User: The target is spermidine N(1)-acetyltransferase from Bacteroidales.

Target sequence: MSELRTSLPDIKLRALEPEDLDWLYELENDRSLWDVGSAPMHYSRFALRQYIAAQPQDFFRDGELRLVVEADGQENPVGLVDLTNYSALDRRAEVGIALSAACRGCGYGRSALKSLEVYARRYLHLRMLYALVSAQYNERCRKTFLSVGYTLTATLKDWHRWGDKYEDIDLLQKNIVKNA

Starting binder sequence: ESEEELEEEAEEVARALREGEIGSISDDVIEQARRLLDSDNPQIVMRMFLAIQDAVDNSDDSDDSEQSRRFRALLRRAAKAFRRHLRERRRFRL

Model: All structures and binding outcomes here are computed predictions, with no measurements behind them.

User: If we swap Met48Leu into the binder, does it hold the target any differently?

Model: Yes, it is predicted to hold on better, and this candidate becomes the parent. Neither side chain keeps a lasting contact with the target. Elsewhere, binder Leu86 gains contact with target Leu48, so the benefit may be indirect, perhaps through how the binder's helices settle.

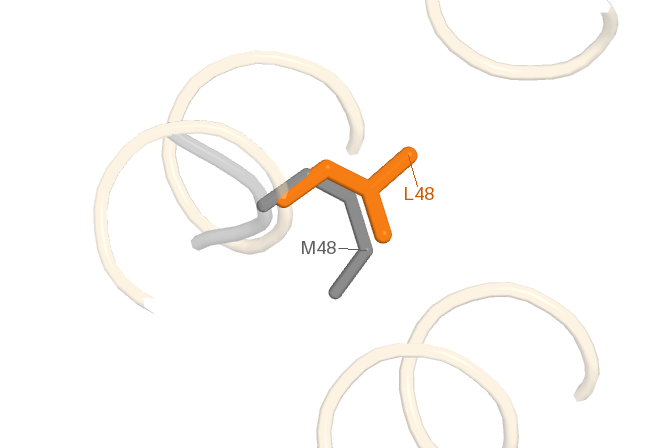
Met48Leu, with the old side chain gray and the new one orange; target residues, blue in these close-ups, are too distant to appear. Here and below, any dashes link polar atoms that lie close in one sampled model; some don't hold up in repeat predictions, and the text doesn't count them.

User: Would Leu50Pro compromise the hold?

Model: Yes, it likely would. In the binder's third helix, leucine lies against target Phe46, Ala47 and Gln50, whereas proline misses Gln50. Proline also lacks the backbone NH that a helix uses for hydrogen bonding, so distortion may add to the cost.

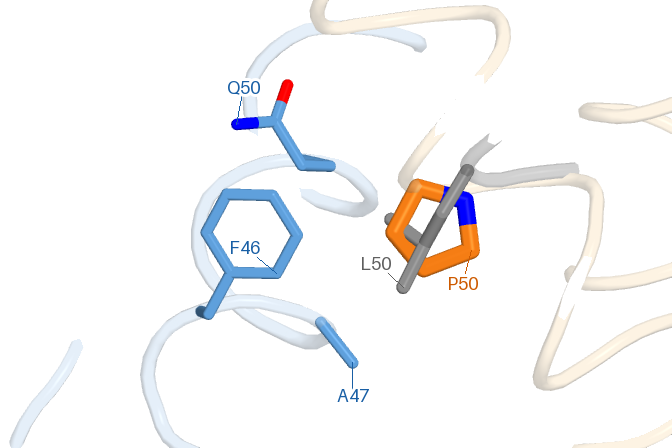
Leu50Pro with target Phe46, Ala47 and Gln50.

User: Does Leu94Phe improve, impair or maintain binding?

Model: It likely maintains it, so the parent stays. Leucine, the binder's last residue, nestles among target Ile97, Leu99, Cys141 and Thr144. Phenylalanine leaves these to rest against target Arg140. A large hydrophobic group may recover on one surface what it gives up on another.

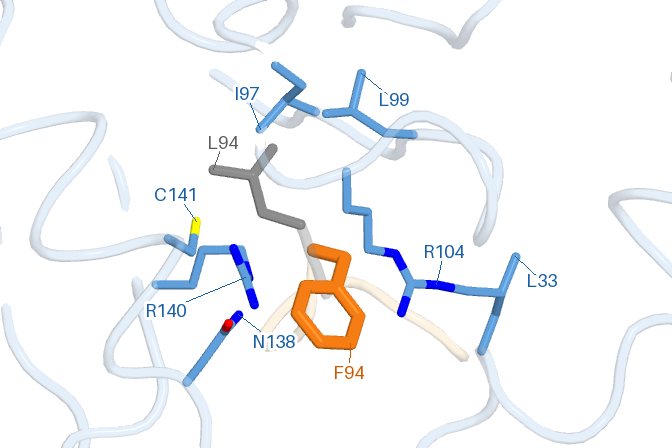
Leu94Phe with target Ile97, Leu99, Arg140, Cys141 and their neighbors.

User: Do Arg93Glu and Leu94Asp together change the hold?

Model: Yes, the modelled hold weakens. In the binder's tail, Arg93 touches target Leu33, hydrogen-bonds to the Trp34 backbone and forms a salt bridge with Asp35. Glutamate keeps none of this, and aspartate only grazes the patch that Leu94 filled. Charge reversal and lost hydrophobic contact are both plausible causes.

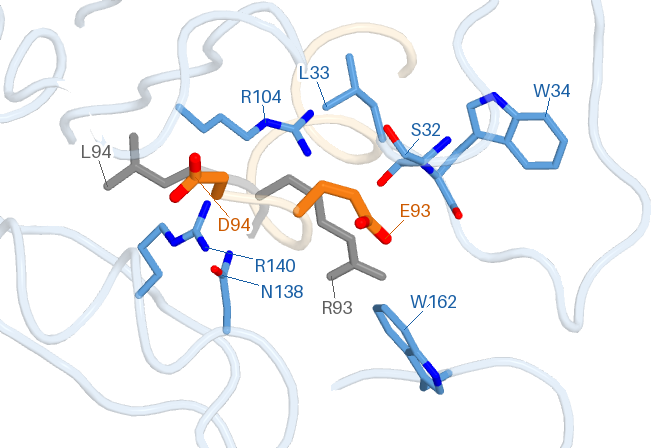
Arg93Glu and Leu94Asp with target residues including Leu33, Trp34, Arg104 and Arg140.

User: Would Phe49Met with Leu94Gln loosen the binder's grip?

Model: Yes, that is the prediction. Phe49, in the third helix, spans target Gln50 and Ala54, while methionine reaches only Gln50. Glutamine at 94 hydrogen-bonds to the backbone of target Ile97 but gives up Leu99, Cys141 and Thr144. Both swaps shed nonpolar contact, so neither can be singled out.

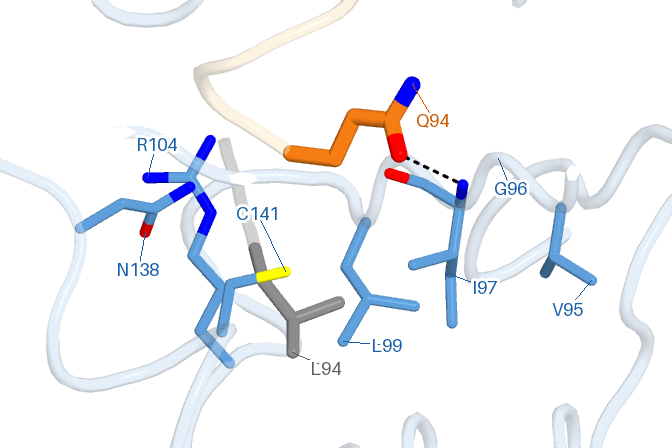
Leu94Gln with target Gly96, Ile97, Leu99, Cys141 and nearby residues.

User: What is your estimate for Arg87Ser with Arg89Met?

Model: They likely impair binding. Both sit in the binder's fourth helix. Serine hydrogen-bonds to target Arg66 but loses Arg87's salt bridge with target Glu64. Arg89 pairs with target Glu28, bonds to the Glu28 and Met41 backbones, and leans on Trp34, Ser38 and Tyr43; methionine merely brushes the last two. This acidic region probably suits long, positive hydrogen-bond donors, though the two losses cannot be separated.

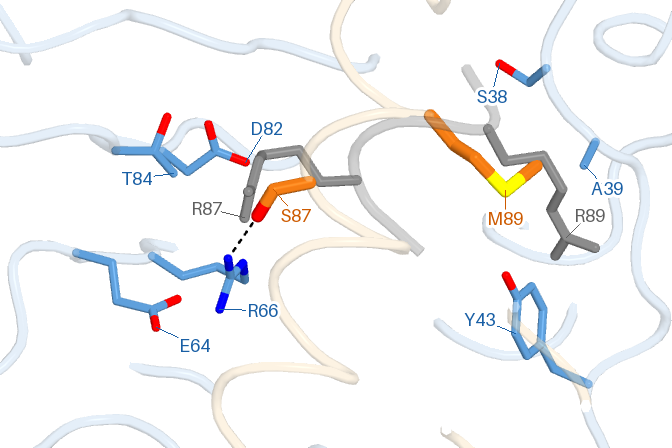
Arg87Ser and Arg89Met with target residues including Ser38, Tyr43, Glu64 and Arg66.

User: If we swap in Phe82Tyr, is the hold any different?

Model: Not really; it is predicted to match the parent, which stays. Either ring, projecting from the fourth helix, meets target Tyr43 and Tyr51. Tyrosine adds a hydrogen bond to the backbone of target Ala47, which may only repay the cost of taking its hydroxyl out of water.

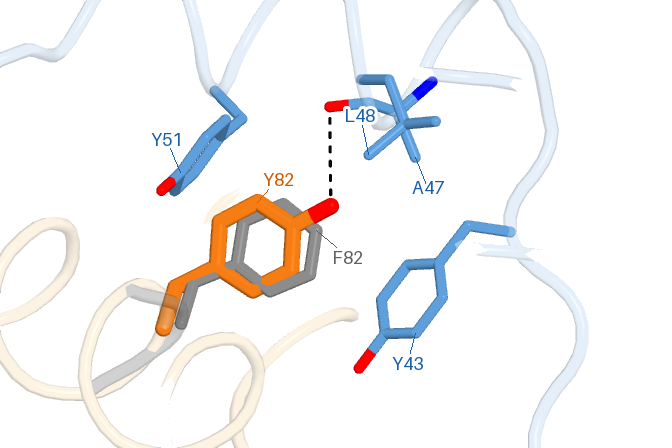
Phe82Tyr with target Tyr43, Ala47, Leu48 and Tyr51.

User: Would Leu50Met compromise binding?

Model: Yes, it likely would. Methionine keeps target Phe46 and Ala47 but, like proline, loses Gln50. Since methionine is comfortable in helices, this suggests that leucine's branched shape matters here, beyond simply keeping the helix intact.

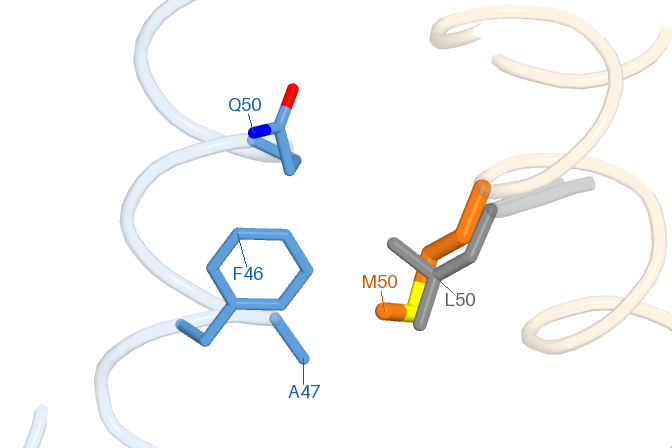
Leu50Met with target Phe46, Ala47 and Gln50.

User: Is Phe49Leu better, worse or the same?

Model: Predicted binding is far worse. Phenylalanine covers target Gln50 and Ala54, whereas leucine makes no lasting contact with the target. Hydrophobic character alone seems insufficient, and the ring's reach and flat face are probably what count.

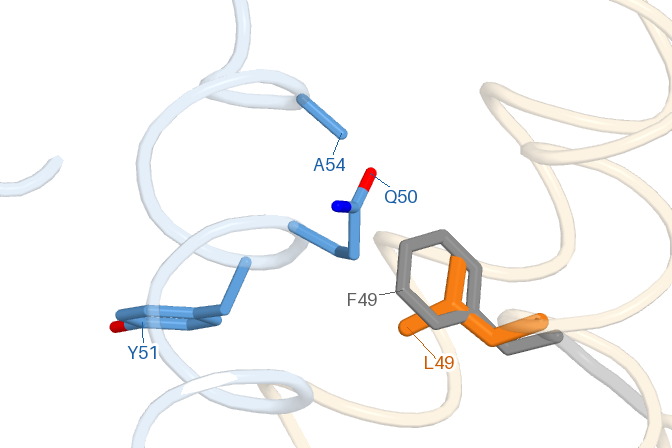
Phe49Leu with target Gln50, Tyr51 and Ala54.

User: Does the Leu86Ile candidate hold on any differently?

Model: Yes, the computed hold improves, and it becomes the parent. From the fourth helix, isoleucine keeps leucine's contacts with target Glu28, Tyr43 and Tyr51 but drops Leu48. The contacts do not explain the gain, although branching closer to the backbone might fit the tyrosines better.

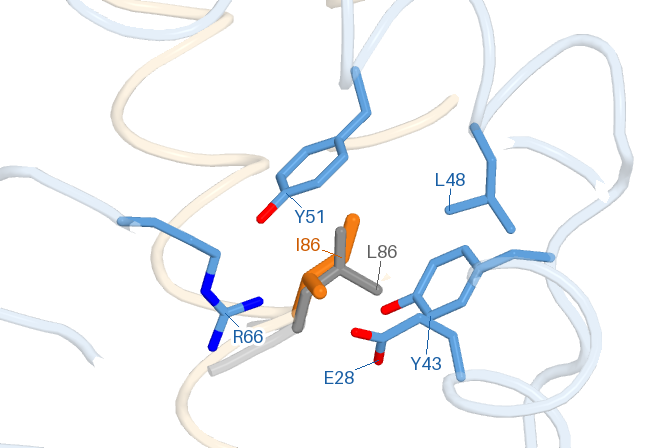
Leu86Ile with target Glu28, Tyr43, Leu48, Tyr51 and Arg66.

User: Would Met46Thr with Phe92His compromise the hold?

Model: Unlikely; the hold would probably tighten, so both swaps enter the parent. In the third helix, threonine keeps target Met41 but loses Tyr43 and Ala47. In the tail, Phe92 lies against target Leu132 and Val133. Histidine keeps Val133, adds Gly96, Cys141 and Phe145, and hydrogen-bonds to the Leu132 backbone, while the backbone bond to target Asn138 persists. A ring with polar nitrogens plausibly suits this site, but neither swap is tested alone.

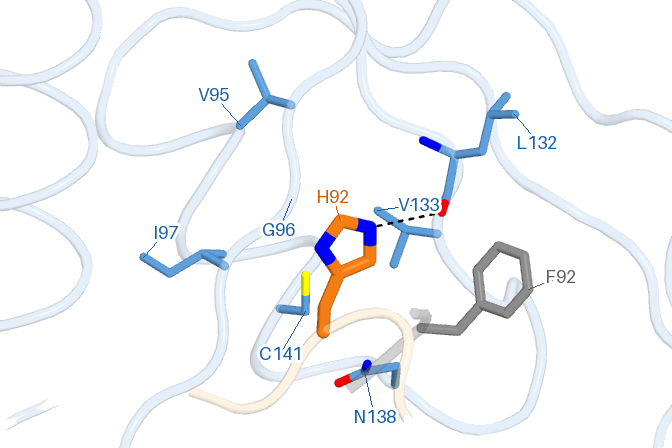
Phe92His with target residues including Gly96, Leu132, Val133, Asn138 and Cys141.

User: How would you rate Gln53Met with Leu94Gln?

Model: They likely impair binding. Methionine in the third helix firms up a faint contact with target Gln50. Glutamine at 94 hydrogen-bonds to target Thr144 but loses Ile97, Leu99 and the backbone bond to Arg140. Every candidate with a polar residue at 94 has fared worse, which suggests a hydrophobic preference, though each carries a second swap.

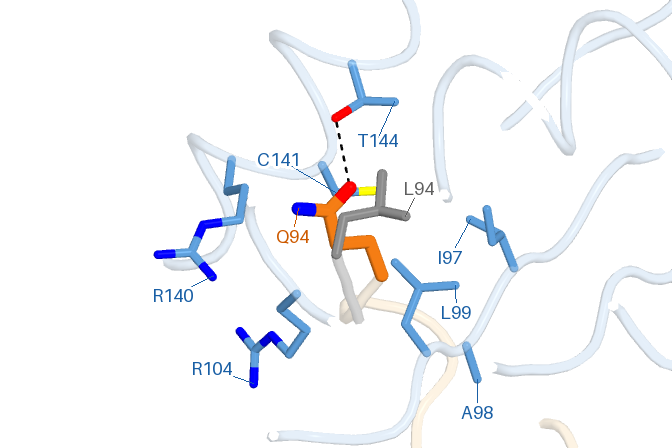
Leu94Gln with target Ile97, Leu99, Arg140, Cys141, Thr144 and their neighbors.

User: Does swapping in Arg84Lys alter the hold?

Model: Not in the predictions, so the parent stays. This fourth-helix position does not engage the target with either side chain, and the positive charge is preserved.

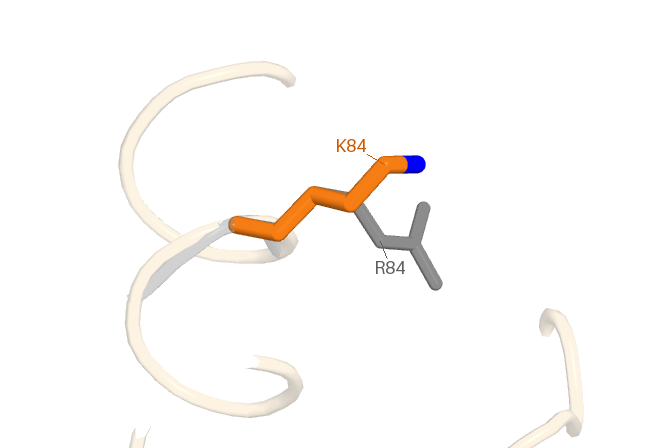
Arg84Lys, with no target residue near enough to draw.

User: Would Phe71Ala with His85Gln weaken binding?

Model: Unlikely; the hold probably stays the same, and neither is carried forward. Both are in the fourth helix. Position 71 stays clear of the target, and position 85 only skims target Tyr43 before and after, so the interface has little to lose.

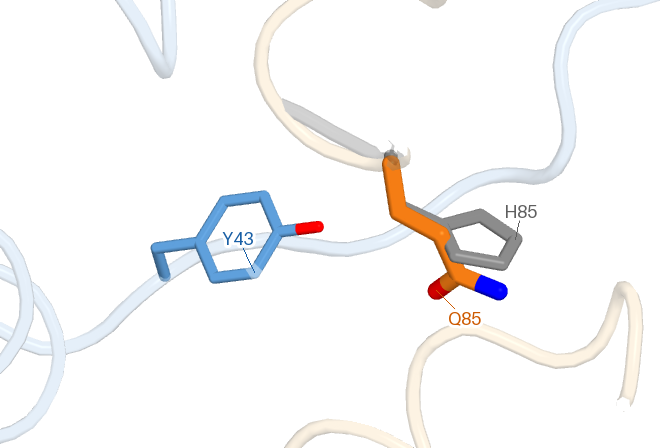
His85Gln with target Tyr43.

User: Does Gln43Val improve, impair or maintain binding?

Model: It likely maintains it, leaving the parent unchanged. Early in the third helix, glutamine touches target Met41 and hydrogen-bonds to the Pro40 backbone. Valine keeps only the Met41 contact, so that bond appears dispensable.

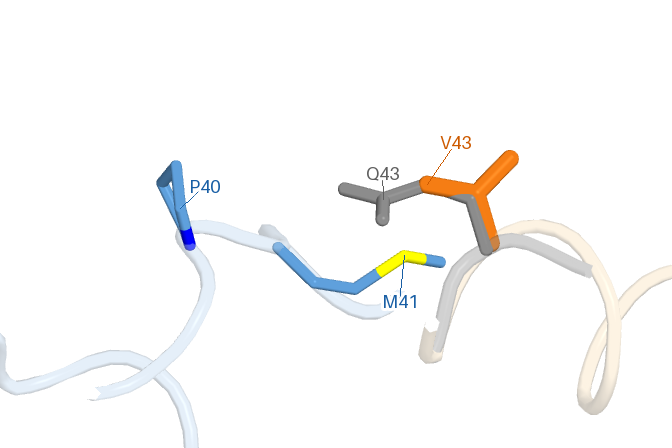
Gln43Val with target Pro40 and Met41.

User: If Phe82Tyr and Glu88Tyr go in together, does the hold change?

Model: Yes, it is predicted to weaken greatly. Tyr82 again meets target Tyr43 and Tyr51 and bonds to the Ala47 backbone. Position 88, in the same helix, hardly reaches target Asp35 with either side chain. Phe82Tyr alone was neutral on an earlier parent, so suspicion falls on Glu88Tyr or the combination. Binder Arg83 and Arg90 lose touch with target Gln55 and Ala98 respectively, but the contacts do not explain so large a drop.

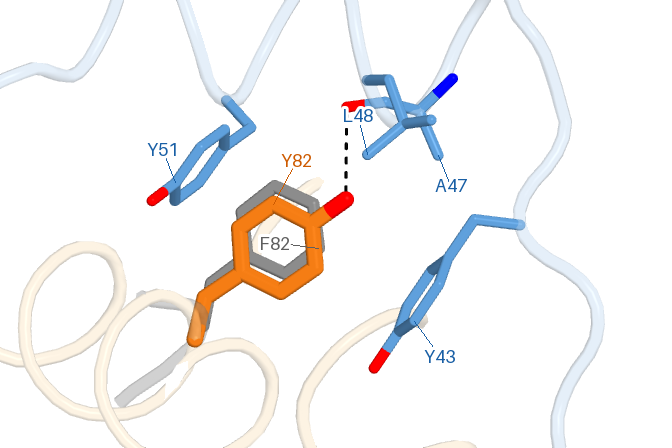
Phe82Tyr with target Tyr43, Ala47, Leu48 and Tyr51.

User: Would Ile22Pro compromise the hold?

Model: Unlikely; it probably stays the same, as does the parent. Position 22 makes no lasting target contact either way, and it lies in a loop, where proline is usually easier to accommodate than in a helix.

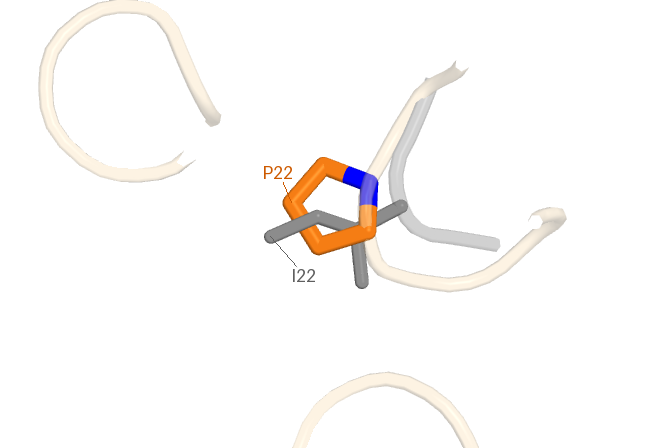
Ile22Pro, with no target residue close enough to show.

User: What is your estimate for Glu19Ser?

Model: It likely maintains binding, and the parent is kept. Neither side chain reaches the target from the binder's first helix. A few hydrogen bonds shift elsewhere, with no evident net effect.

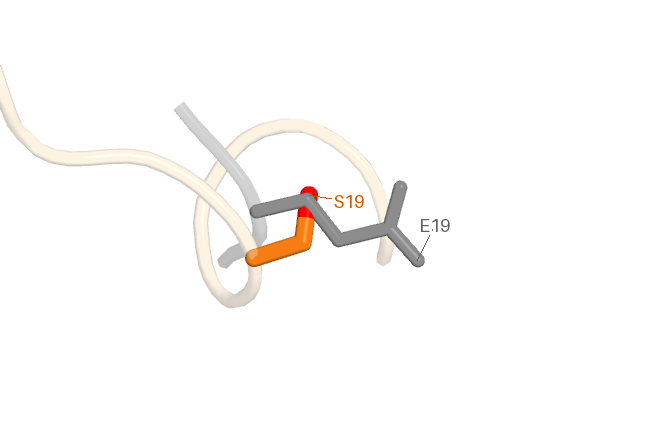
Glu19Ser, with no target residue in drawing range.

User: Which design comes out best overall?

Model: The parent carrying Met46Thr, Met48Leu, Leu86Ile and Phe92His. It is predicted to bind far better than the starting design, and its interface is modelled with confidence.

Final sequence: ESEEELEEEAEEVARALREGEIGSISDDVIEQARRLLDSDNPQIVTRLFLAIQDAVDNSDDSDDSEQSRRFRALLRRAAKAFRRHIRERRRHRL

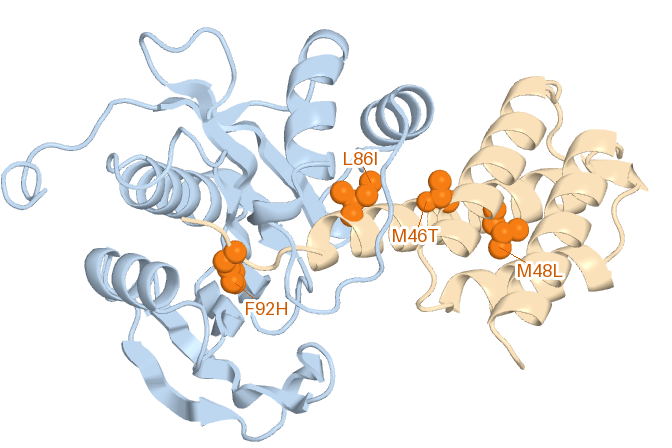
The final complex, with the target pale blue, the binder pale orange and the side chains that differ from the start as orange spheres.

User: What does this target want from a binder?

Model: The predictions favor an interface carried by the binder's third helix, fourth helix and tail.

In the third helix, they favor an aromatic ring at 49 over target Gln50 and Ala54, and leucine at 50 against target Phe46, Ala47 and Gln50. Leucine at 48 seems to help indirectly.

In the fourth helix, they favor an aromatic at 82 and isoleucine at 86 against target Tyr43 and Tyr51. Arginines at 83, 87, 89, 90 and 93 complement target Glu64, Glu28 and Asp35, although none is tested individually.

In the tail, they favor histidine at 92 beside target Leu132 and Val133, at least when paired with Thr46. A bulky hydrophobic residue suits 94, where leucine contacts target Ile97, Leu99 and Cys141.

They argue against leucine at 49, proline or methionine at 50, and the paired swaps that remove interface arginines, make 94 polar, or put tyrosine at both 82 and 88. Positions 19, 22, 43, 71, 84 and 85 tolerate the swaps tried, with no predicted gain.